# Side-chain swaps in a nanobody designed against a MaoC family dehydratase

A tyrosine on a β-strand is the most distinctive residue of this site on a MaoC family dehydratase from an unclassified Chryseobacterium, offering a binder both an aromatic ring and a backbone to pair with.

Target sequence: MIIINNFNEYKSLEGQVLGYSAWHLIDQDQIDRFANATLDNQWIHTDQEKAEREGPFKSTIAHGYLTLSLIPYLWKQIADVRNVKMEINYGIENLKFGEAVLVNSAVKLKATVKSVIDLRGTIKVIVEAQLLIKDRTKPAYIGDVIFLYHFL

Starting nanobody (VHH): QVQLQESGGGLVQAGGSLRLSCAASGRIFSFYPMGWFRQAPGKEREFVAAVSSDGKSTYYADSVKGRFTISRDNAKNTVFLQMNSLKPEDTAVYYCAGSLSVEPEVDEEEYDYWGKGTQVTVSS

Computed backbone of the complex, before any changes:
């Protein structure tokens, strides 16, 4: 876990791969809980027998948005941004979903610092988020996550 | 941009000891797990040992457990491999490796930075 204490330290990481999270297993219980919380109970996510019999993957799959929603958890494993008065999850841009994440797949976040800009005391950071799937060559998604910071 | 440089290799008699050092430069070394790998002639590169970024967790291949000790000094940006009770089978090029993963792993594909290697030769 890299420690980032201020703007200058963050700026020095611009253009670099910051790190990879641990592997995280996505099991059926997590999928079912997300389905219930989001009211997205489509059979491809929740009905193991039907997904095996009739589905294109012969397995249930995680929601694309479930895999995206893991970013705050996985990001905290990679970076500890300190001396922060304010931090805002400002947006996500240019997100493209790729490979389906089958139940019981392991995923990890690859974070690359694309841009660190001081906008008159508000620090805008763009992090490229790529979710890797264990034993697969193509990611579950690639996109840009935008954080705003005020440092102390 | 971590650069890794191994030292301390050489020729040693069986039963002897060597200490390998790996100096890291220009980077935030203390935030990364580090490891040692080795490659004997005609063999694939294999895991030897790994240490967590804070130095508190260590992992060893079964073939070296009890004989080798990995450690790190984050103030000096240095990782060490103390090799005791050396055997001819320990003869290899030893590589220092660094990972951008939050946890040390045994698989070489999880390591992002590699040194050039140092030769260790154990004579019988």
């Amino acid at each position: 876990m890299i420690i980032i204490n201020n703007f200058n330290e963050y700026k020095s990481l611009e253009g670099q791969v910051l790190g990879y999270s641990a592997w995280h297993l996505i099991d059926q219980d997590q999928i079912d809980r997300f389905a219930n919380a989001t009211l997205d109970n489509q059979w491809i996510h929740t009905d193991q027998e039907k997904a095996e019999r009739e589905g294109p993957f012969k397995s249930t799959i995680a929601h694309g948005y479930l895999t995206l929603s893991l970013i705050p958890y996985l990001w905290k494993q990679i970076a500890d941004v300190r001396n922060v008065k304010m931090e805002i999850n400002y947006g996500i841009e240019n997100l493209k979903f790729g490979e389906a994440v089958l139940v019981n797949s392991a995923v990890k976040l690859k974070a690359t610092v694309k841009s660190v800009i001081d906008l008159r005391g508000t620090i805008k950071v763009i992090v490229e988020a790529q979710l890797l799937i264990k034993d697969r060559t193509k990611p579950a998604y690639i996109g840009d996550v935008i954080f705003l910071y005020h440092f102390l | 941009q971590v650069q890794l440089q191994e030292s301390g290799g050489g020729l040693v008699q069986a039963g002897g000891s060597l200490r390998l050092s790996c100096a890291a430069s220009g980077r935030i070394f203390s935030f990364y797990p580090m490891g040692w790998f080795r490659q004997a002639p005609g063999k694939e590169r294999e895991f030897v040992a790994a240490v967590s970024s804070d130095g508190k967790s260590t992992y060893y291949a079964d073939s070296v457990k009890g004989r080798f000790t990995i450690s790190r000094d984050n103030a000096k940006n240095t990782v060490f491999l103390q090799m005791n009770s050396l055997k001819p089978e320990d003869t290899a090029v030893y590589y220092c490796a660094g990972s951008l993963s939050v946890e040390p792993e045994v698989d070489e594909e999880e390591y992002d930075y590699w040194g050039k290697g140092t030769q260790v030769t154990v004579s019988s």

All structures and changes in binding were computed, and none was measured at the bench. Residues are numbered sequentially along each chain, not by an antibody scheme.

In the starting model, the binder's CDR3 residues L100 and V102 formed main-chain hydrogen bonds with target Y20, and binder E110 made a salt bridge with target K108. In CDR1, I28 and F31 lay against the target's N-terminus. A script chose the swaps, applying each set to the running best.

## 1. R27V, E110T and D112E

Swapping in R27V, E110T and D112E decreased predicted affinity. Binder R27 and D112 had only grazed target L13 and Y20, respectively, whereas E110 had paired with target K108. Threonine cannot form that salt bridge, a plausible cost, but the variant could not be placed reliably and no swap was tested alone.

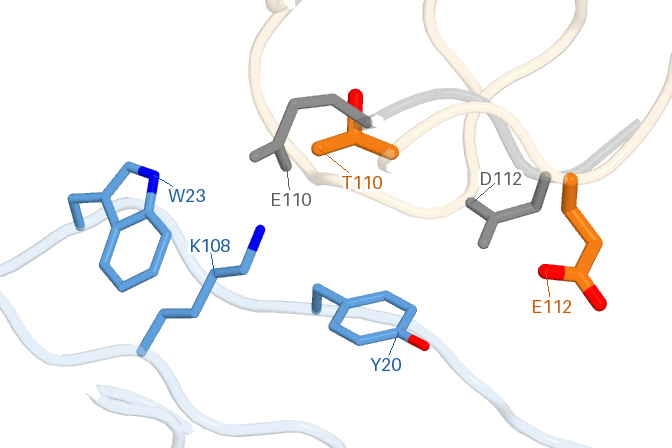
E110T and D112E near target Y20, W23 and K108, with old side chains gray, new ones orange and target residues blue. Each close-up shows one of several predicted models, with close polar atoms joined by dashes; the text goes by what most predictions agree on, which may be fewer bonds.

## 2. I28L, F31I and S101R

With I28L, F31I and S101R, the nanobody was less likely to bind, by the model. Binder I28 had rested on target I2, F31 had covered target M1, I2 and I3, and S101 had brushed target Y20 and K108. No dependable pose emerged. Losing the aromatic ring, or putting arginine near the positively charged target K108, may have contributed.

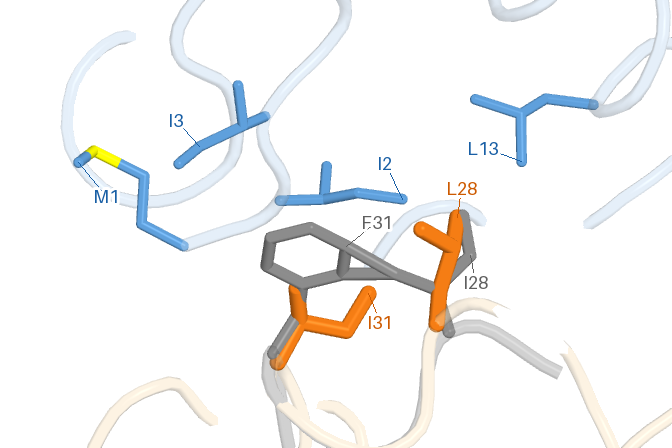
F31I and I28L overlaid on the earlier design's pose, with target M1, I2, I3 and L13.

## 3. L100T, S101Y and E103M

The CDR3 swaps L100T, S101Y and E103M lowered predicted affinity. Binder L100 had packed against target V17 and Y20, and E103 against target A22. The new contacts were uncertain, but a short, polar threonine would probably cover the hydrophobic strand less well than leucine.

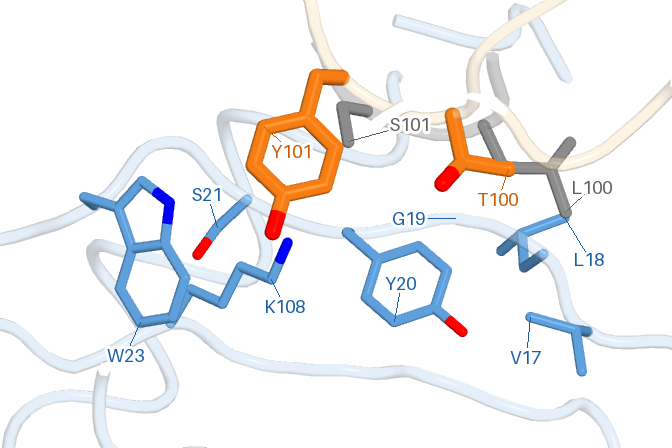
L100T and S101Y superimposed on the earlier pose, with target V17 to S21, W23 and K108.

## 4. R27A and L100F

The model judged the variant with R27A and L100F less likely to bind, and found no settled position for it. Binder R27 had been marginal to the interface, so suspicion fell on position 100, where a rigid ring may have fitted poorly against target V17 and Y20. The two effects could not be separated.

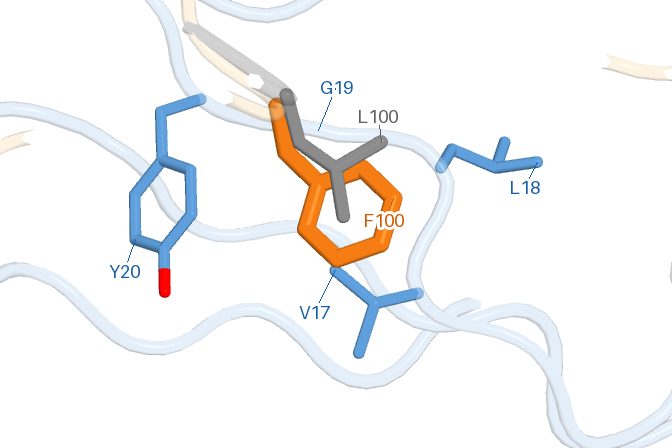
L100F beside target V17, L18, G19 and Y20.

## 5. F31Y and L100V

Predicted affinity decreased with F31Y and L100V. Both swaps were conservative, yet the binding geometry became uncertain. Tyrosine added a hydroxyl where binder F31 had met the nonpolar side chains of target M1, I2 and I3, while valine shortened the reach toward target V17 and Y20. Either could have spoiled the fit.

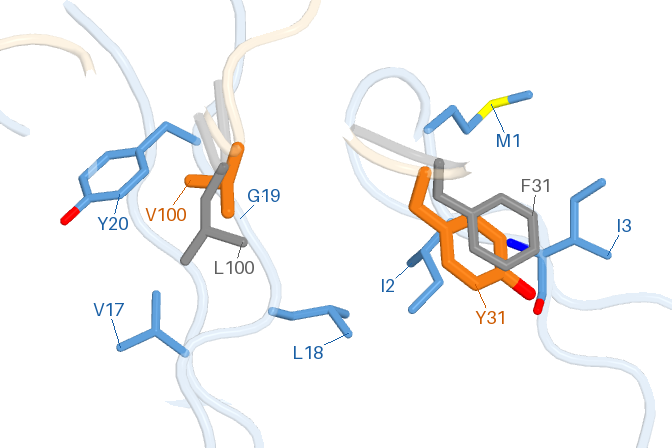
L100V and F31Y laid over the earlier pose, with target M1 to I3 and V17 to Y20.

## 6. F31E, S101D and V102L

Together, F31E, S101D and V102L made binding less likely in the model. Binder V102 had bonded to the backbone of target Y20 and nestled against target S21, A22, Q77 and I78. With no trustworthy pose, the candidate explanations were crowding by the larger leucine and a charge at position 31 facing hydrophobic side chains.

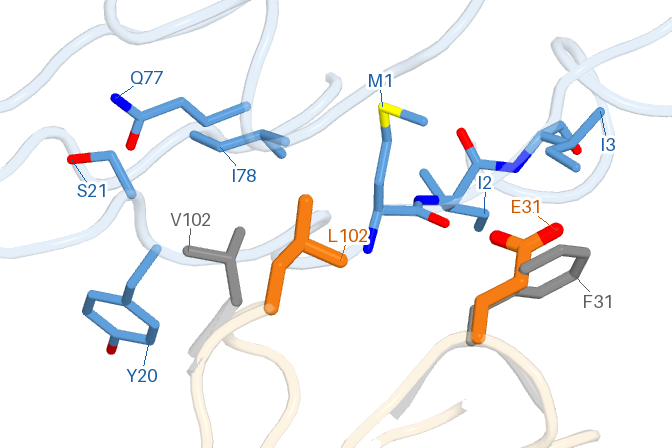
V102L and F31E on the earlier pose, with target M1 to I3, Y20, S21, Q77 and I78.

## 7. R27W, V102H and E105V

A variant carrying R27W, V102H and E105V had lower predicted affinity, so the starting design remained the running best. Binder E105 had made no lasting target contact, and R27 very little. Histidine may have been too bulky or polar for the space near target Q77 and I78, although the modelled placement was too uncertain to confirm this.

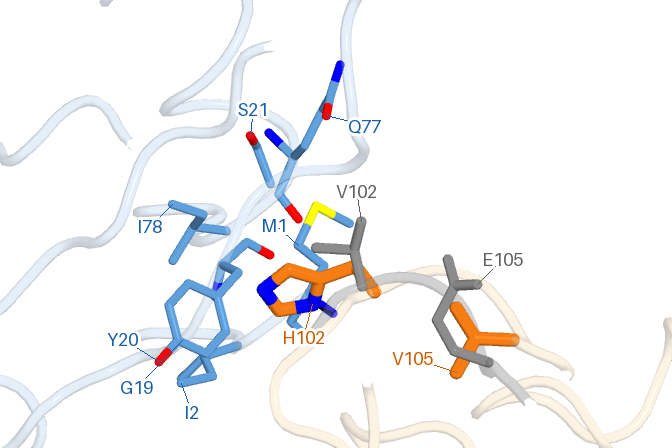
V102H and E105V with target M1, I2, G19, Y20, S21, Q77 and I78.

## 8. S101M and V102P

Predicted affinity increased with S101M and V102P, and both were carried forward. Where serine had scarcely reached the target, binder M101 packed against target Y20, A22 and K108. A long, flexible, nonpolar side chain plausibly suited the ring and the lysine's hydrocarbon stem.

Binder P102 still touched target S21 and A22, but not Q77 or I78. The backbone hydrogen bond from this position to target Y20 also disappeared, consistent with proline's lack of an amide hydrogen. Elsewhere, binder L100 gained packing against target G19, and binder E110 a hydrogen bond to target W23. Added packing, a stiffer loop or both may have outweighed the losses.

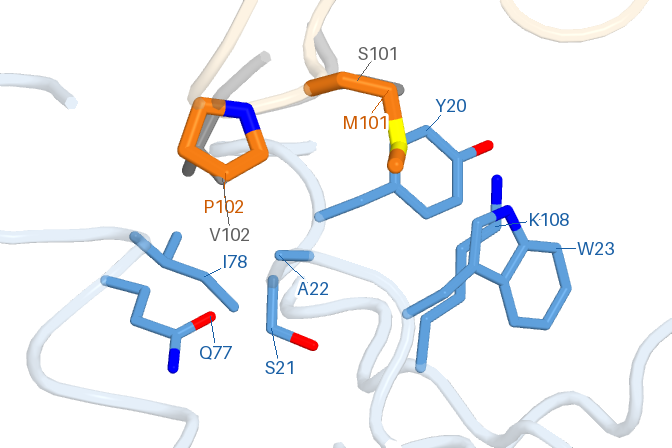
V102P and S101M with target Y20 to W23, Q77, I78 and K108.

## 9. I28L and K56G

The pair I28L and K56G left the nanobody far less likely to bind, by the model. In the running best, binder I28 only skimmed target I2, and K56, in CDR2, had no stable target contact. The variant lacked a reliable pose, and these sparse contacts did not explain so large a drop.

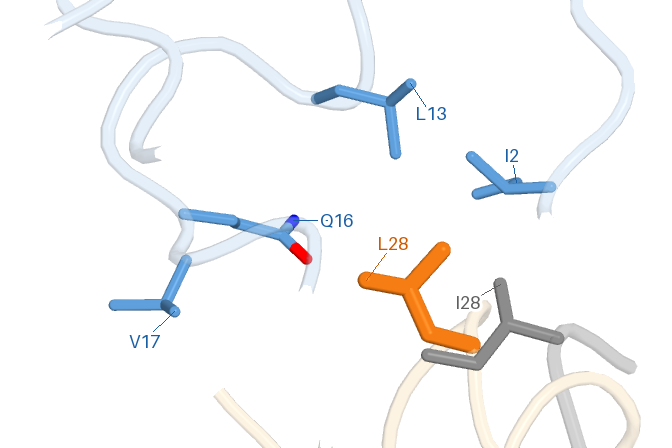
I28L near target I2, L13, Q16 and V17.

## 10. I28L and S30K

Combining I28L with S30K raised predicted affinity, giving a new running best. Binder L28 packed against L13 on a target helix, and neighbouring binder R27 gained a hydrogen bond to target S12. Position 30 made no persistent contact as either serine or lysine. Leucine may have helped CDR1 meet the helix, but its presence in variants 2 and 9 suggested that any benefit depended on the accompanying swaps.

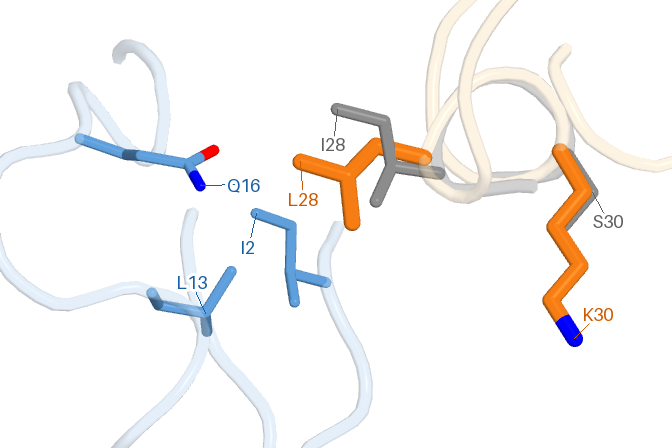
I28L and S30K with target I2, L13 and Q16.

## 11. K56G, L100M and E103D

After the swaps K56G, L100M and E103D, predicted affinity fell sharply. Of the original binder residues, only L100 had consistently engaged the target, through packing and backbone pairing with Y20. The new contacts could not be established. K56G was shared with variant 9, but had been isolated in neither case.

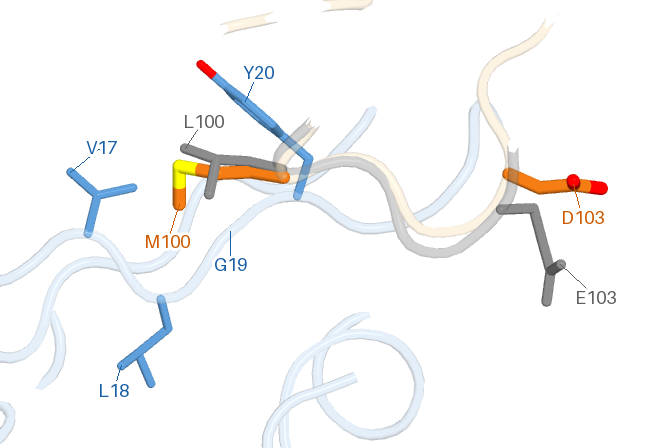
L100M and E103D overlaid on the earlier pose, with target V17 to Y20.

## 12. K56G and E109S

Introducing K56G and E109S left predicted affinity essentially unchanged, and the variant was not adopted. Neither binder position held a steady contact with the target before or after. Glycine at 56 was thus tolerated in this setting, which argued against blaming it alone for variants 9 and 11.

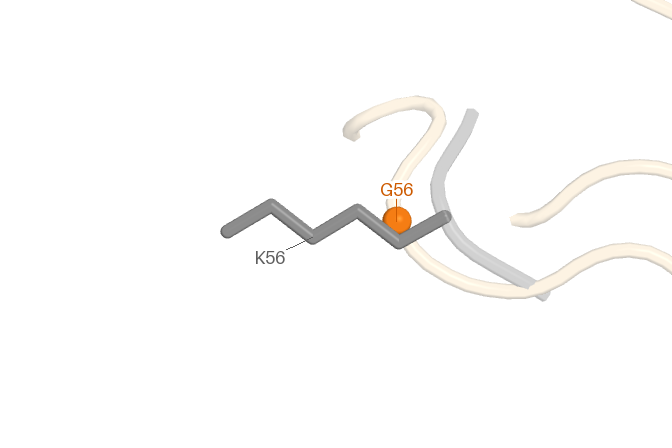
K56G, with no target residue close enough to be drawn.

## 13. R27M and Y32V

By the model, R27M and Y32V made binding much less likely. Binder R27 had hydrogen-bonded to target S12, while Y32 had leaned on target I2 and bonded to the backbone of target L18. The nonpolar replacements were poorly equipped for such bonds, which may explain why no well-defined complex was predicted.

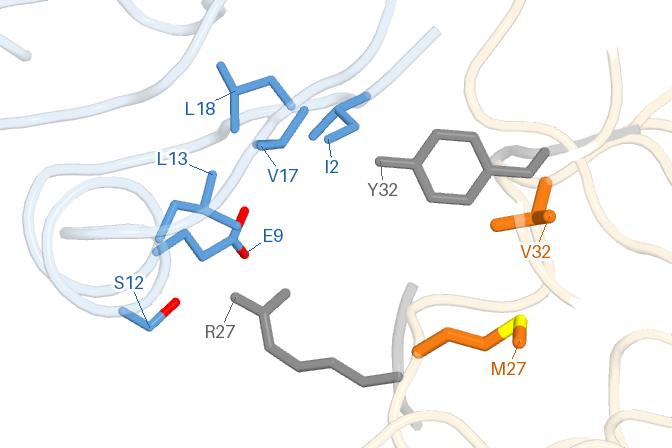
Y32V and R27M superimposed on the earlier pose, with target I2, E9, S12, L13, V17 and L18.

## 14. L28P, F31G and E110Y

The swaps L28P, F31G and E110Y brought a large decrease in predicted affinity. Binder L28 had touched target L13, and F31 had covered target M1 to I3 while pairing with the M1 backbone. Binder E110 had engaged target W23 and K108. Glycine removed the ring, tyrosine removed the charge, and proline may have distorted CDR1. Any of these could have left the pose unresolved.

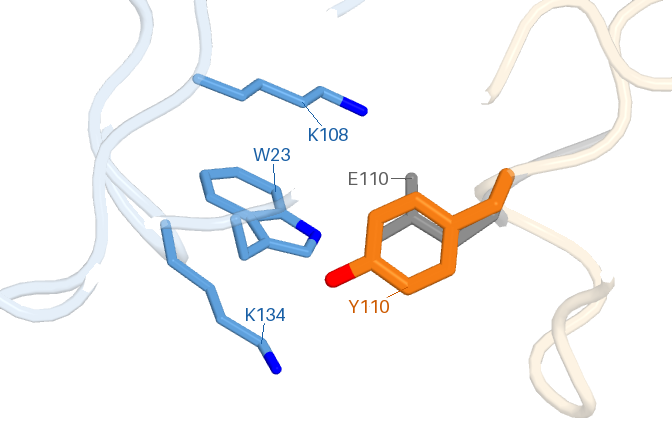
E110Y on the earlier pose, with target W23, K108 and K134.

## 15. F31I, Y32K and M101R

The variant with F31I, Y32K and M101R was far less likely to bind, according to the model, and its position on the target was unclear. It lost both CDR1 rings that had packed against target I2. It also put a positive charge where binder M101 had lain against target K108, so poorer packing and repulsion were both plausible.

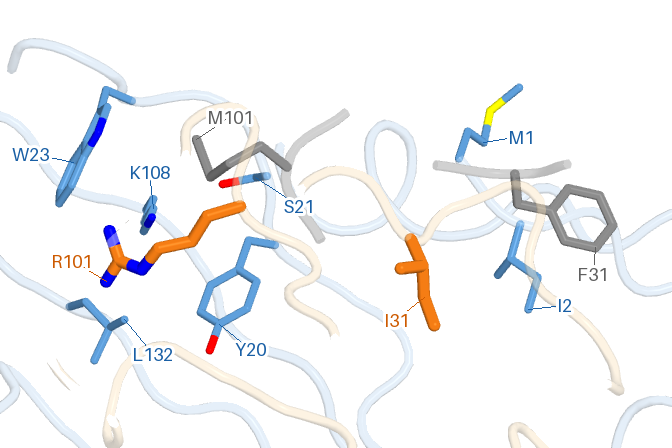
M101R and F31I with target M1, I2, Y20, S21, W23, K108 and L132.

## 16. L100M, P104I and E109S

With L100M, P104I and E109S, predicted affinity increased, and all three were kept. In the running best, binder L100 had packed only against target Y20. M100 preserved that contact and its backbone hydrogen bond while extending along target V17, L18 and G19. Binder positions 104 and 109 had no stable target contact before or after.

Flexible methionine may have followed the strand more closely. However, the same swap appeared in variant 11, so its value probably depended on context, perhaps including a loop reshaped by the loss of P104.

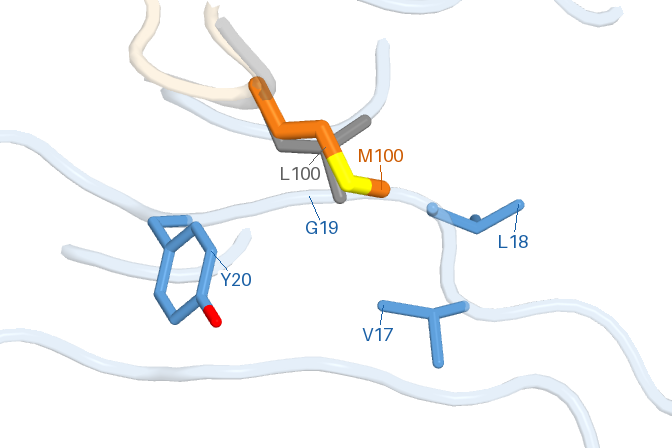
L100M alongside target V17, L18, G19 and Y20.

## The final design and the target's preferences

Variant 16 was the best overall, carrying I28L, S30K, L100M, S101M, V102P, P104I and E109S. The model rated it far more likely to bind than the starting design, with moderate confidence in its interface.

Final sequence: QVQLQESGGGLVQAGGSLRLSCAASGRLFKFYPMGWFRQAPGKEREFVAAVSSDGKSTYYADSVKGRFTISRDNAKNTVFLQMNSLKPEDTAVYYCAGSMMPEIEVDESEYDYWGKGTQVTVSS

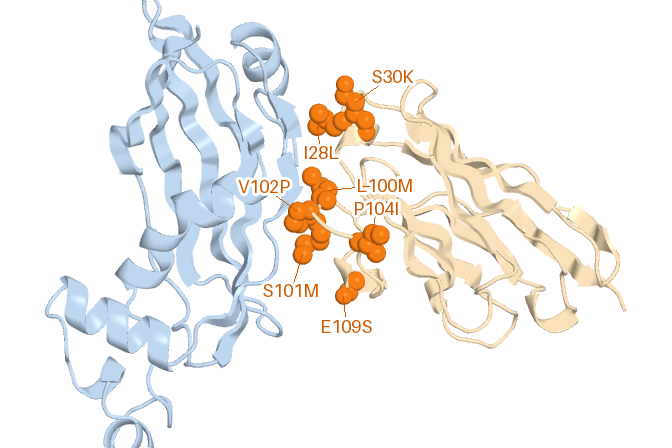
The whole final complex, with the target pale blue, the binder pale orange and side chains that differ from the start as orange spheres.

The predictions favored a CDR3 that paired with the backbone of target Y20 and surrounded it with nonpolar side chains. That meant methionine at binder position 100 along the strand, methionine at 101 against target Y20, A22 and K108, and compact proline at 102 against target S21 and A22. Glutamate at 110 supplied a polar anchor to target W23 and K108. In CDR1, the favored arrangement had aromatic F31 and Y32 over the target's N-terminus and leucine at 28 against target I2 and L13.

Because swaps always came in groups, the cautions remained inferences. The predictions disfavored variants that replaced binder F31, Y32, E110 or even the peripheral R27. They also weighed against those with β-branched or aromatic residues at 100, charged or aromatic residues at 101, or side chains larger than valine at 102.